# Side-chain changes in a nanobody against a DUF2199 domain protein

Target, a DUF2199 domain-containing protein from Bacteroidota: MIEGFTCSRCGEFHEKIPMCFGAEYPDYYFSVSPEERATRIEYLDDLCVVDEEHFFIRARIKIPVIDSDEVFCWNVWTSLSEKNFVRTNVLWNDPKRVNEPAYFGWLQTVLPGYPSTPNIRTMVHTQSVGTIPRVEVIEEGHPLTLEQENGITWERVIELAEIAMHGE

Starting nanobody: EVQLVESGGGLVQPGGSLRLSCTASGMIFDIGLIGWYRQAPGNQRELAATILGRTLAEYADSVKGRFTISRDKNTVYLQMNSLKPEDTAVYYCHLLDPQEGLRRPDYWGQGTQVTVSS

In silico complex, binder last:
Amino acid sequence: MIEGFTCSRCGEFHEKIPMCFGAEYPDYYFSVSPEERATRIEYLDDLCVVDEEHFFIRARIKIPVIDSDEVFCWNVWTSLSEKNFVRTNVLWNDPKRVNEPAYFGWLQTVLPGYPSTPNIRTMVHTQSVGTIPRVEVIEEGHPLTLEQENGITWERVIELAEIAMHGE
Amino acid sequence: EVQLVESGGGLVQPGGSLRLSCTASGMIFDIGLIGWYRQAPGNQRELAATILGRTLAEYADSVKGRFTISRDKNTVYLQMNSLKPEDTAVYYCHLLDPQEGLRRPDYWGQGTQVTVSS
């Protein structure tokens, strides 16, 4: 367990290592010019719709940490089909929603520390009421897929955290 | 606080039509889910029709092709055509408030009776 470290990117001491990082918007959001966003995008904390045609939901990628009970998290956005987006909303408060099959989606978050992550393949797993969906990355051969399957070392956690905290 | 005011219920003969309306008195975002559930005596409340945003409608199989949901700002309408005795129920307006994120509370109207009988 590490309580703080000297950052290799800024040279400053950070007291704790964040175990979860996130994106505020799906990547597709930025394809719309700022002037047009108010008319083309409907956005709330966990839901985003662009052009009444592209549907996005906030979700979480969990990556096990090797030799630890800790889990490293990315709060991400993923796409859903129109059908699955409506279904998710209809079931929002239904405790039986945990019985839903996984939904296919395209990742919509740039994750620093990995090669190109937008539009890699995911399966979105509905969680209990009050919890955002969990994302299983299924893009064959992608380092993020392999890391989620196998776990990451504490050294890798530090590396990812340094990159994420400094916007690189 | 959101309040839902329903109208348009009543008694109608089989094959007839009714139009329900529900007006939300508070703020509704376009990606809010608003629609109609119904409850016949002795049964559980079930979805009849709902609309997400302005265009994304979903219907129960039992009403598909006969009911049409539409939305104009803070008011949602349910056009019910070719009514059958099985459609007899109390119809409740329902709003899932998007403002609360993961805790999105349900809001319900007082209910309006629809009775289809000869």

The site on the target combines a largely hydrophobic strand surface (E42, L44, L47, V49, F55), a helical face (E82, F85, V86, R87, N89, V90) and loop residues (D45, E52, W92, N93). Numbering is sequential along each chain, rather than by an antibody scheme.

All structures and binding outcomes here are computer predictions, not measurements. Each round changes the incumbent, the best design so far, and is judged against it. Only improvements are carried forward.

## Round 1: I34M and P98E

When introduced into the starting binder, I34M and P98E severely impair predicted binding. I34 in CDR1 has no consistent target contact, while P98 in CDR3 rests on target L44. The variant cannot be placed reliably, leaving the cause unclear.

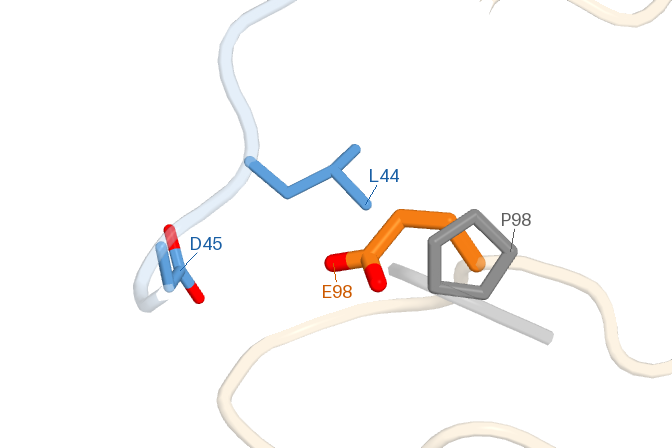
P98E near target L44 and D45, with the old side chain gray, the new one orange and target residues blue. Throughout, dashed lines are the polar contacts of just the one model drawn; the text counts only contacts that most of the models share.

## Round 2: L52I and L56I

The L52I, L56I variant has reduced predicted affinity. In CDR2, I52 retains leucine's contacts with target F85, V86 and N89, whereas I56 keeps target F55 and E82 but loses V86. Binder G101 gains a backbone hydrogen bond to target D45. Isoleucine branches nearer the backbone and may fit this surface less well.

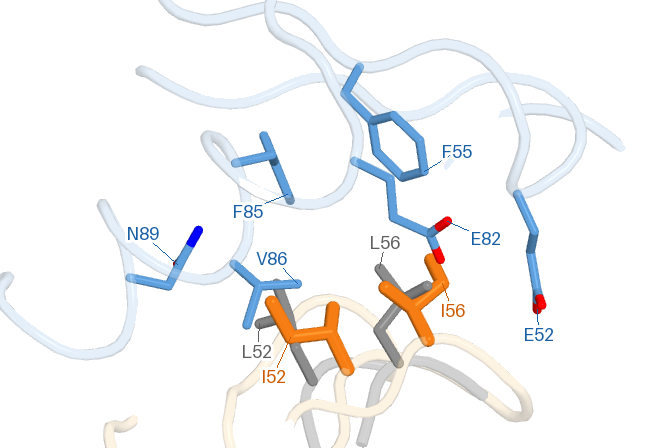
L52I and L56I with target F55, E82, F85, V86 and N89.

## Round 3: R54S and L56Y

The computed effect of R54S and L56Y is a large decrease in binding. No dependable pose emerges. Serine cannot reproduce the salt bridge from R54 in CDR2 to target E52, and tyrosine may be too bulky for L56's place against the helix.

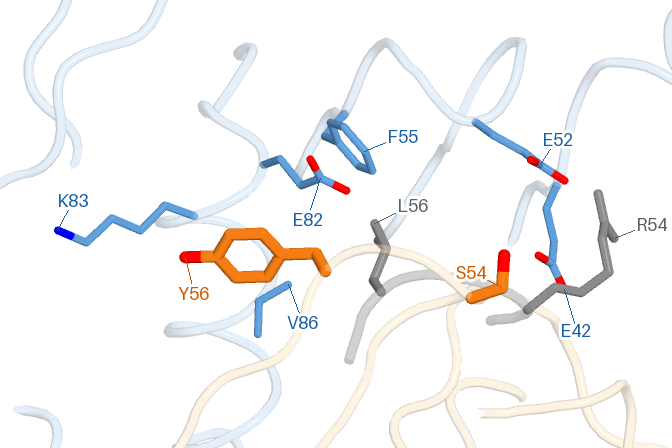
R54S and L56Y with target E52, F55, E82 and V86.

## Round 4: T55R, Q99R and L102G

The model estimates that T55R, Q99R and L102G boost binding. In CDR2, T55 only grazes target E52, whereas R55 hydrogen-bonds to its backbone. In CDR3, position 99 remains without a lasting contact, and G102 gives up leucine's packing on target D46, G130 and I132, just brushing D45.

Binder E58 also gains a salt bridge to target R87, and binder D30 a backbone hydrogen bond to target E42. Added positive charge plausibly suits this acidic site, though no change is tested alone. The variant becomes the incumbent.

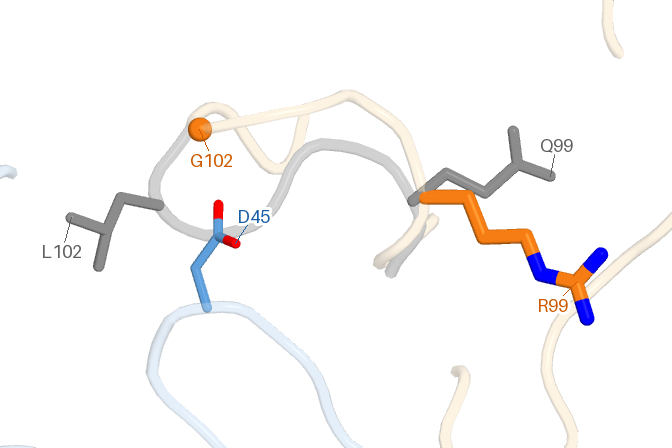
L102G and Q99R with target D45, the old binder overlaid on the new pose.

## Round 5: R54E, R55Y and P98F

R54E, R55Y and P98F are predicted to make the binder much less potent. E54 loses the salt bridge to target E52, and Y55 lies against that residue without arginine's hydrogen bond. F98 reaches target L47 as well as L44, but binder D30 and I31 lose their backbone bonds to target E42. Extra packing apparently cannot offset the lost polar contacts.

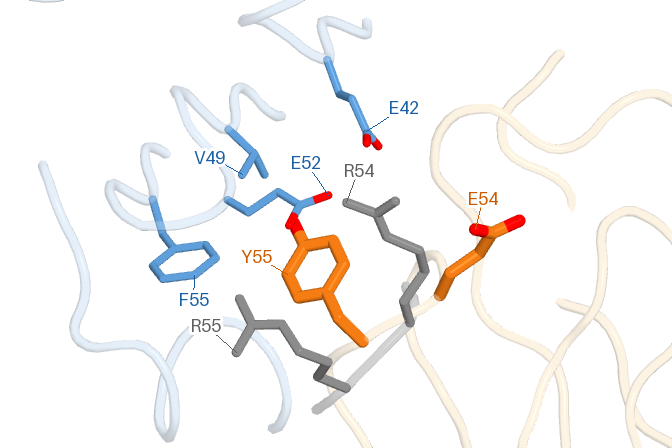
R54E and R55Y with target E42, V49, E52 and F55.

## Round 6: L96F, R104Y and D106W

Should L96F, R104Y and D106W be adopted, the target is expected to be held far more weakly. In the incumbent's CDR3, L96 and R104 lean on target W92, R104 hydrogen-bonds to target N89, and both R104 and D106 bond to target N93. Three aromatic rings may crowd this network, though the variant's pose is too uncertain to tell.

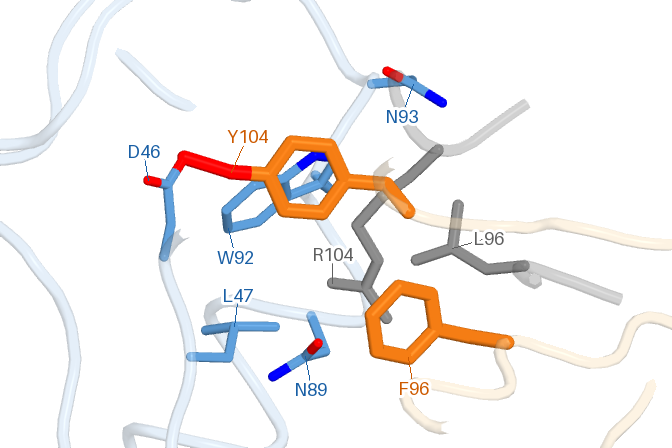
L96F and R104Y with target N89, W92 and N93.

## Round 7: L52P and G101N

Introducing L52P and G101N greatly impairs modelled binding. The variant finds no convincing placement. Proline may distort CDR2 where L52 meets target F85, V86 and N89, while asparagine may restrict CDR3 where G101 skims target D45.

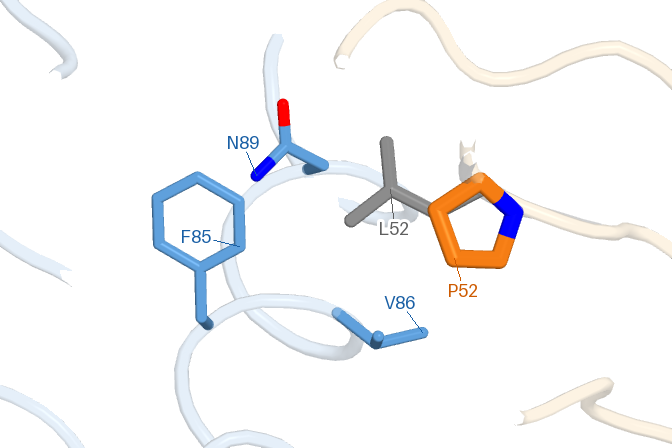
L52P with target F85, V86 and N89.

## Round 8: R54Q, L96I and R104L

The R54Q, L96I, R104L variant has sharply reduced predicted affinity. It yields no reliable complex. Glutamine lacks the charge to pair with target E52, leucine's side chain cannot hydrogen-bond to target N89, and isoleucine reshapes the group facing target W92. Any of these could contribute.

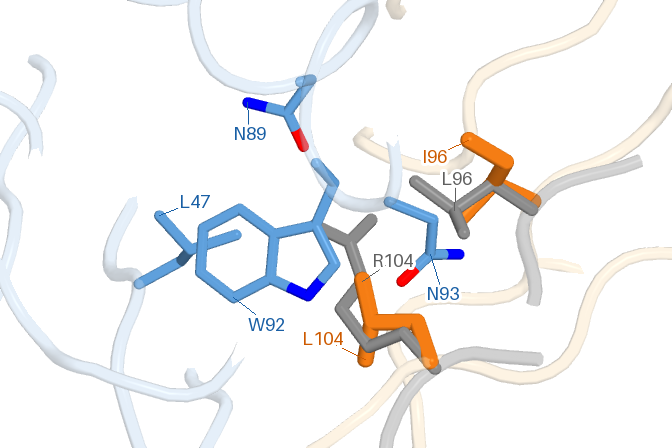
L96I and R104L with target L47, N89, W92 and N93.

## Round 9: F29R, R54N and E58I

For F29R, R54N and E58I, computed binding decreases steeply. The pose is again unresolved. F29 in CDR1 had covered target E42 and L44. The two CDR2 changes remove the charges that paired with target E52 and R87, a likely cost.

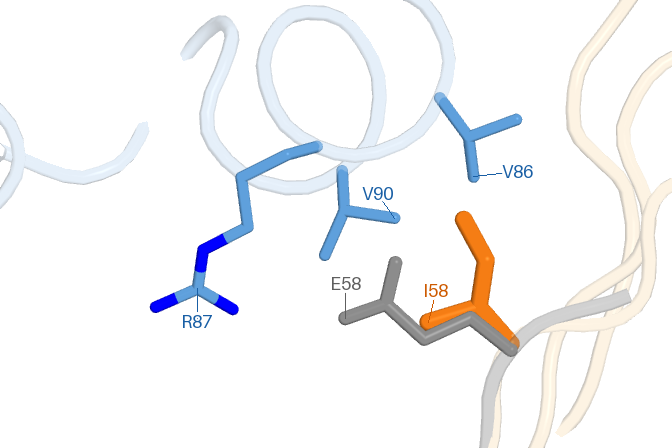
E58I with target V86, R87 and V90, the variant overlaid on the earlier design's pose.

## Round 10: F29S and P98E

The model estimates that F29S and P98E strengthen binding. The contacts do not explain why. S29 abandons phenylalanine's packing on target E42 and L44, and E98 stays against L44 but approaches the similarly charged target D45. Binder D30 and I31 also lose their backbone bonds to target E42.

The variant becomes the incumbent. Since P98E is tolerated here, the loss in round 1 probably reflects I34M or the different surrounding sequence.

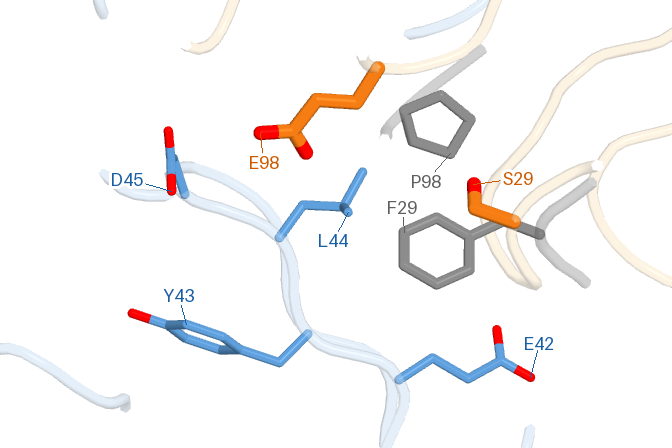
F29S and P98E with target E42, L44 and D45.

## Round 11: I31L and A57T

I31L and A57T are predicted to render the binder more potent. In CDR1, I31 touches target L44, L47, V49 and F85, whereas L31 lies on E42 and L44. In CDR2, T57 lightly touches target V86, where alanine had no regular contact. Binder R104 now reaches target L44 too, so the gain may come from rearranged packing around that leucine. Both changes enter the incumbent.

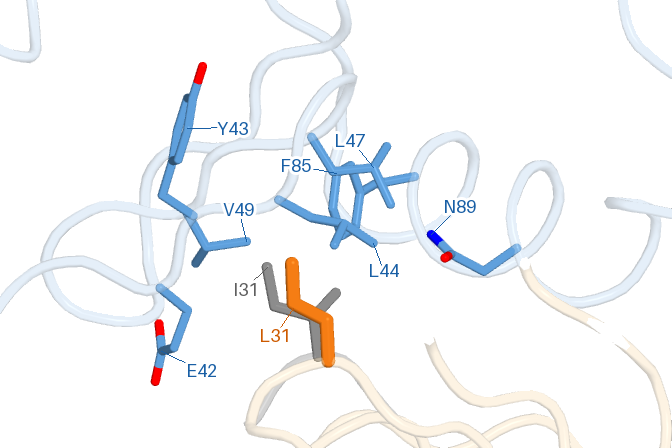
I31L with target E42, L44, L47, V49 and F85.

## Round 12: L33Y and T57S

With L33Y and T57S, the expected hold on the target is much weaker. No trustworthy pose results. L33 in CDR1 sits on target V90, where a tyrosine ring may not fit, while T57S trims a side chain only marginally in contact with target V86.

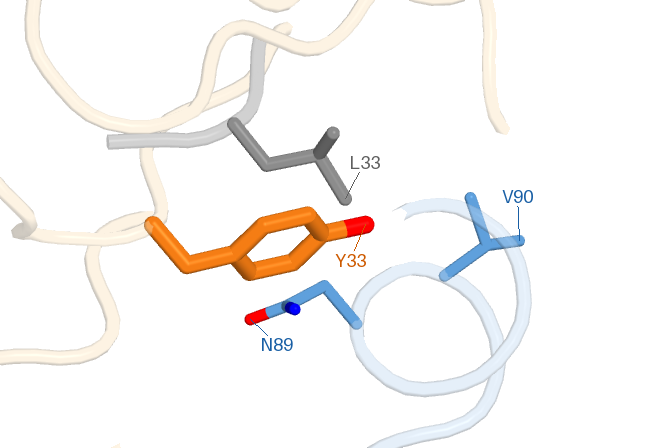
L33Y with target N89 and V90.

## Round 13: L52I and E100N

When introduced together, L52I and E100N leave predicted binding about the same. I52 again preserves the contacts with target F85, V86 and N89, and CDR3 position 100 forms no persistent contact either way. Binder L31 gains target V49, while binder L56 loses target V86 and binder R104 loses target L44.

The incumbent stands. This result points toward L56I as the liability in round 2, although losing the V86 contact seems insufficient to explain it.

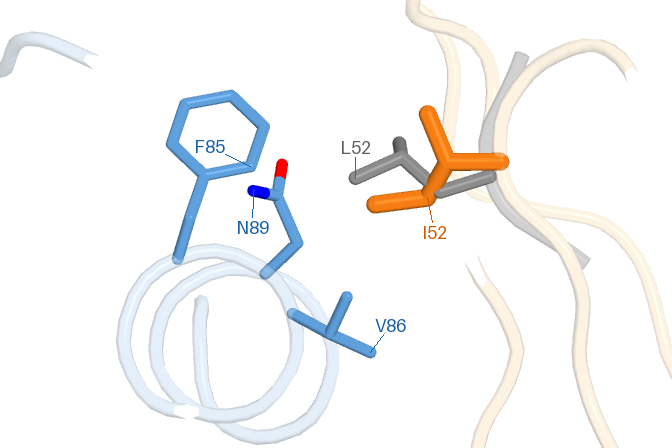
L52I with target F85, V86 and N89.

## Round 14: L33Y, G102Y and D106N

The L33Y, G102Y, D106N variant has far lower predicted affinity. Its placement is uncertain. G102Y adds bulk near target D45, and D106N neutralizes a partner of target N93. Both variants carrying L33Y fare badly, which suggests limited room beside target V90.

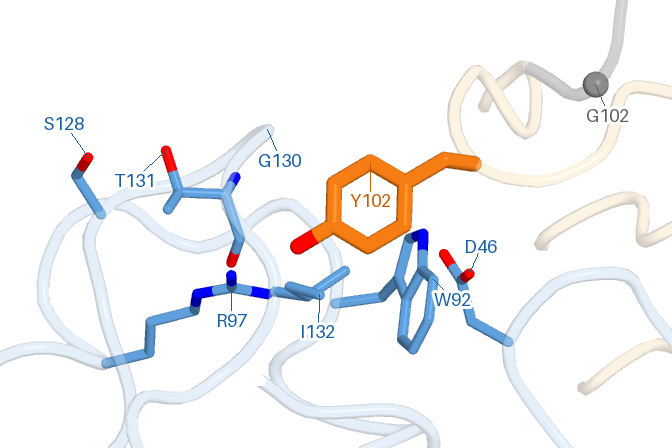
G102Y with target D46, G130 and I132, the variant overlaid on the earlier design's pose.

## Round 15: R55H and R104W

The computed effect of R55H and R104W is a decrease in binding. By now R55 forms salt bridges to target E52 and E82 besides its hydrogen bond, whereas H55 merely rests against E52. W104 keeps the contacts with target L44, W92 and N93 and adds L47, but loses the hydrogen bond to N89. Rings seem to be poor substitutes for these arginines.

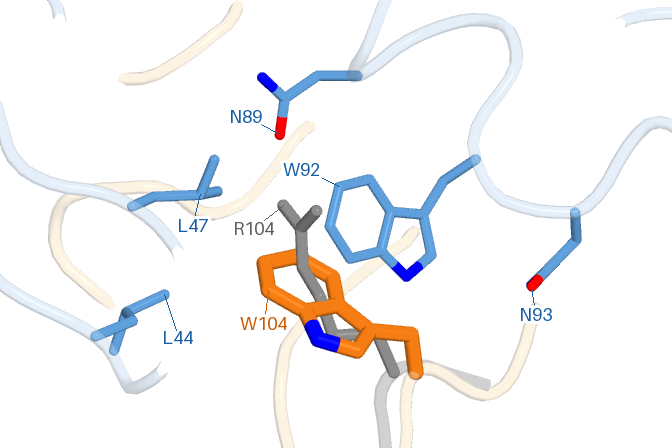
R104W with target L44, L47, N89, W92 and N93.

## The resulting design

The best design is that of round 11, carrying F29S, I31L, T55R, A57T, P98E, Q99R and L102G. It is predicted to bind far better than the start, with a confidently modelled interface.

Final nanobody: EVQLVESGGGLVQPGGSLRLSCTASGMISDLGLIGWYRQAPGNQRELAATILGRRLTEYADSVKGRFTISRDKNTVYLQMNSLKPEDTAVYYCHLLDEREGGRRPDYWGQGTQVTVSS

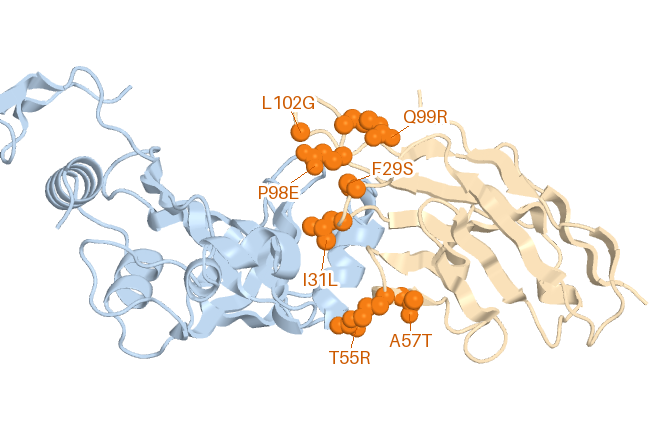
The final complex, with the target pale blue, the binder pale orange and side chains that differ from the start as orange spheres.

## What this target wants

The predictions favor complementary charges in CDR2: arginines at binder positions 54 and 55 for target E52 and E82, and glutamate at 58 for target R87. They favor aliphatic side chains for packing, with leucine at 31 on target L44, at 33 on V90, at 56 on F55 and V86, and at 96 on W92. Position 52 appears to accept leucine or isoleucine. In CDR3, binder R104 and D106 supply hydrogen bonds to target N89 and N93, while positions 29 and 102 can be small.

The predictions argue against replacing R54, putting proline at 52, or introducing aromatic rings at the aliphatic and polar contacts. Because every round combines changes, these preferences for individual positions remain inferences.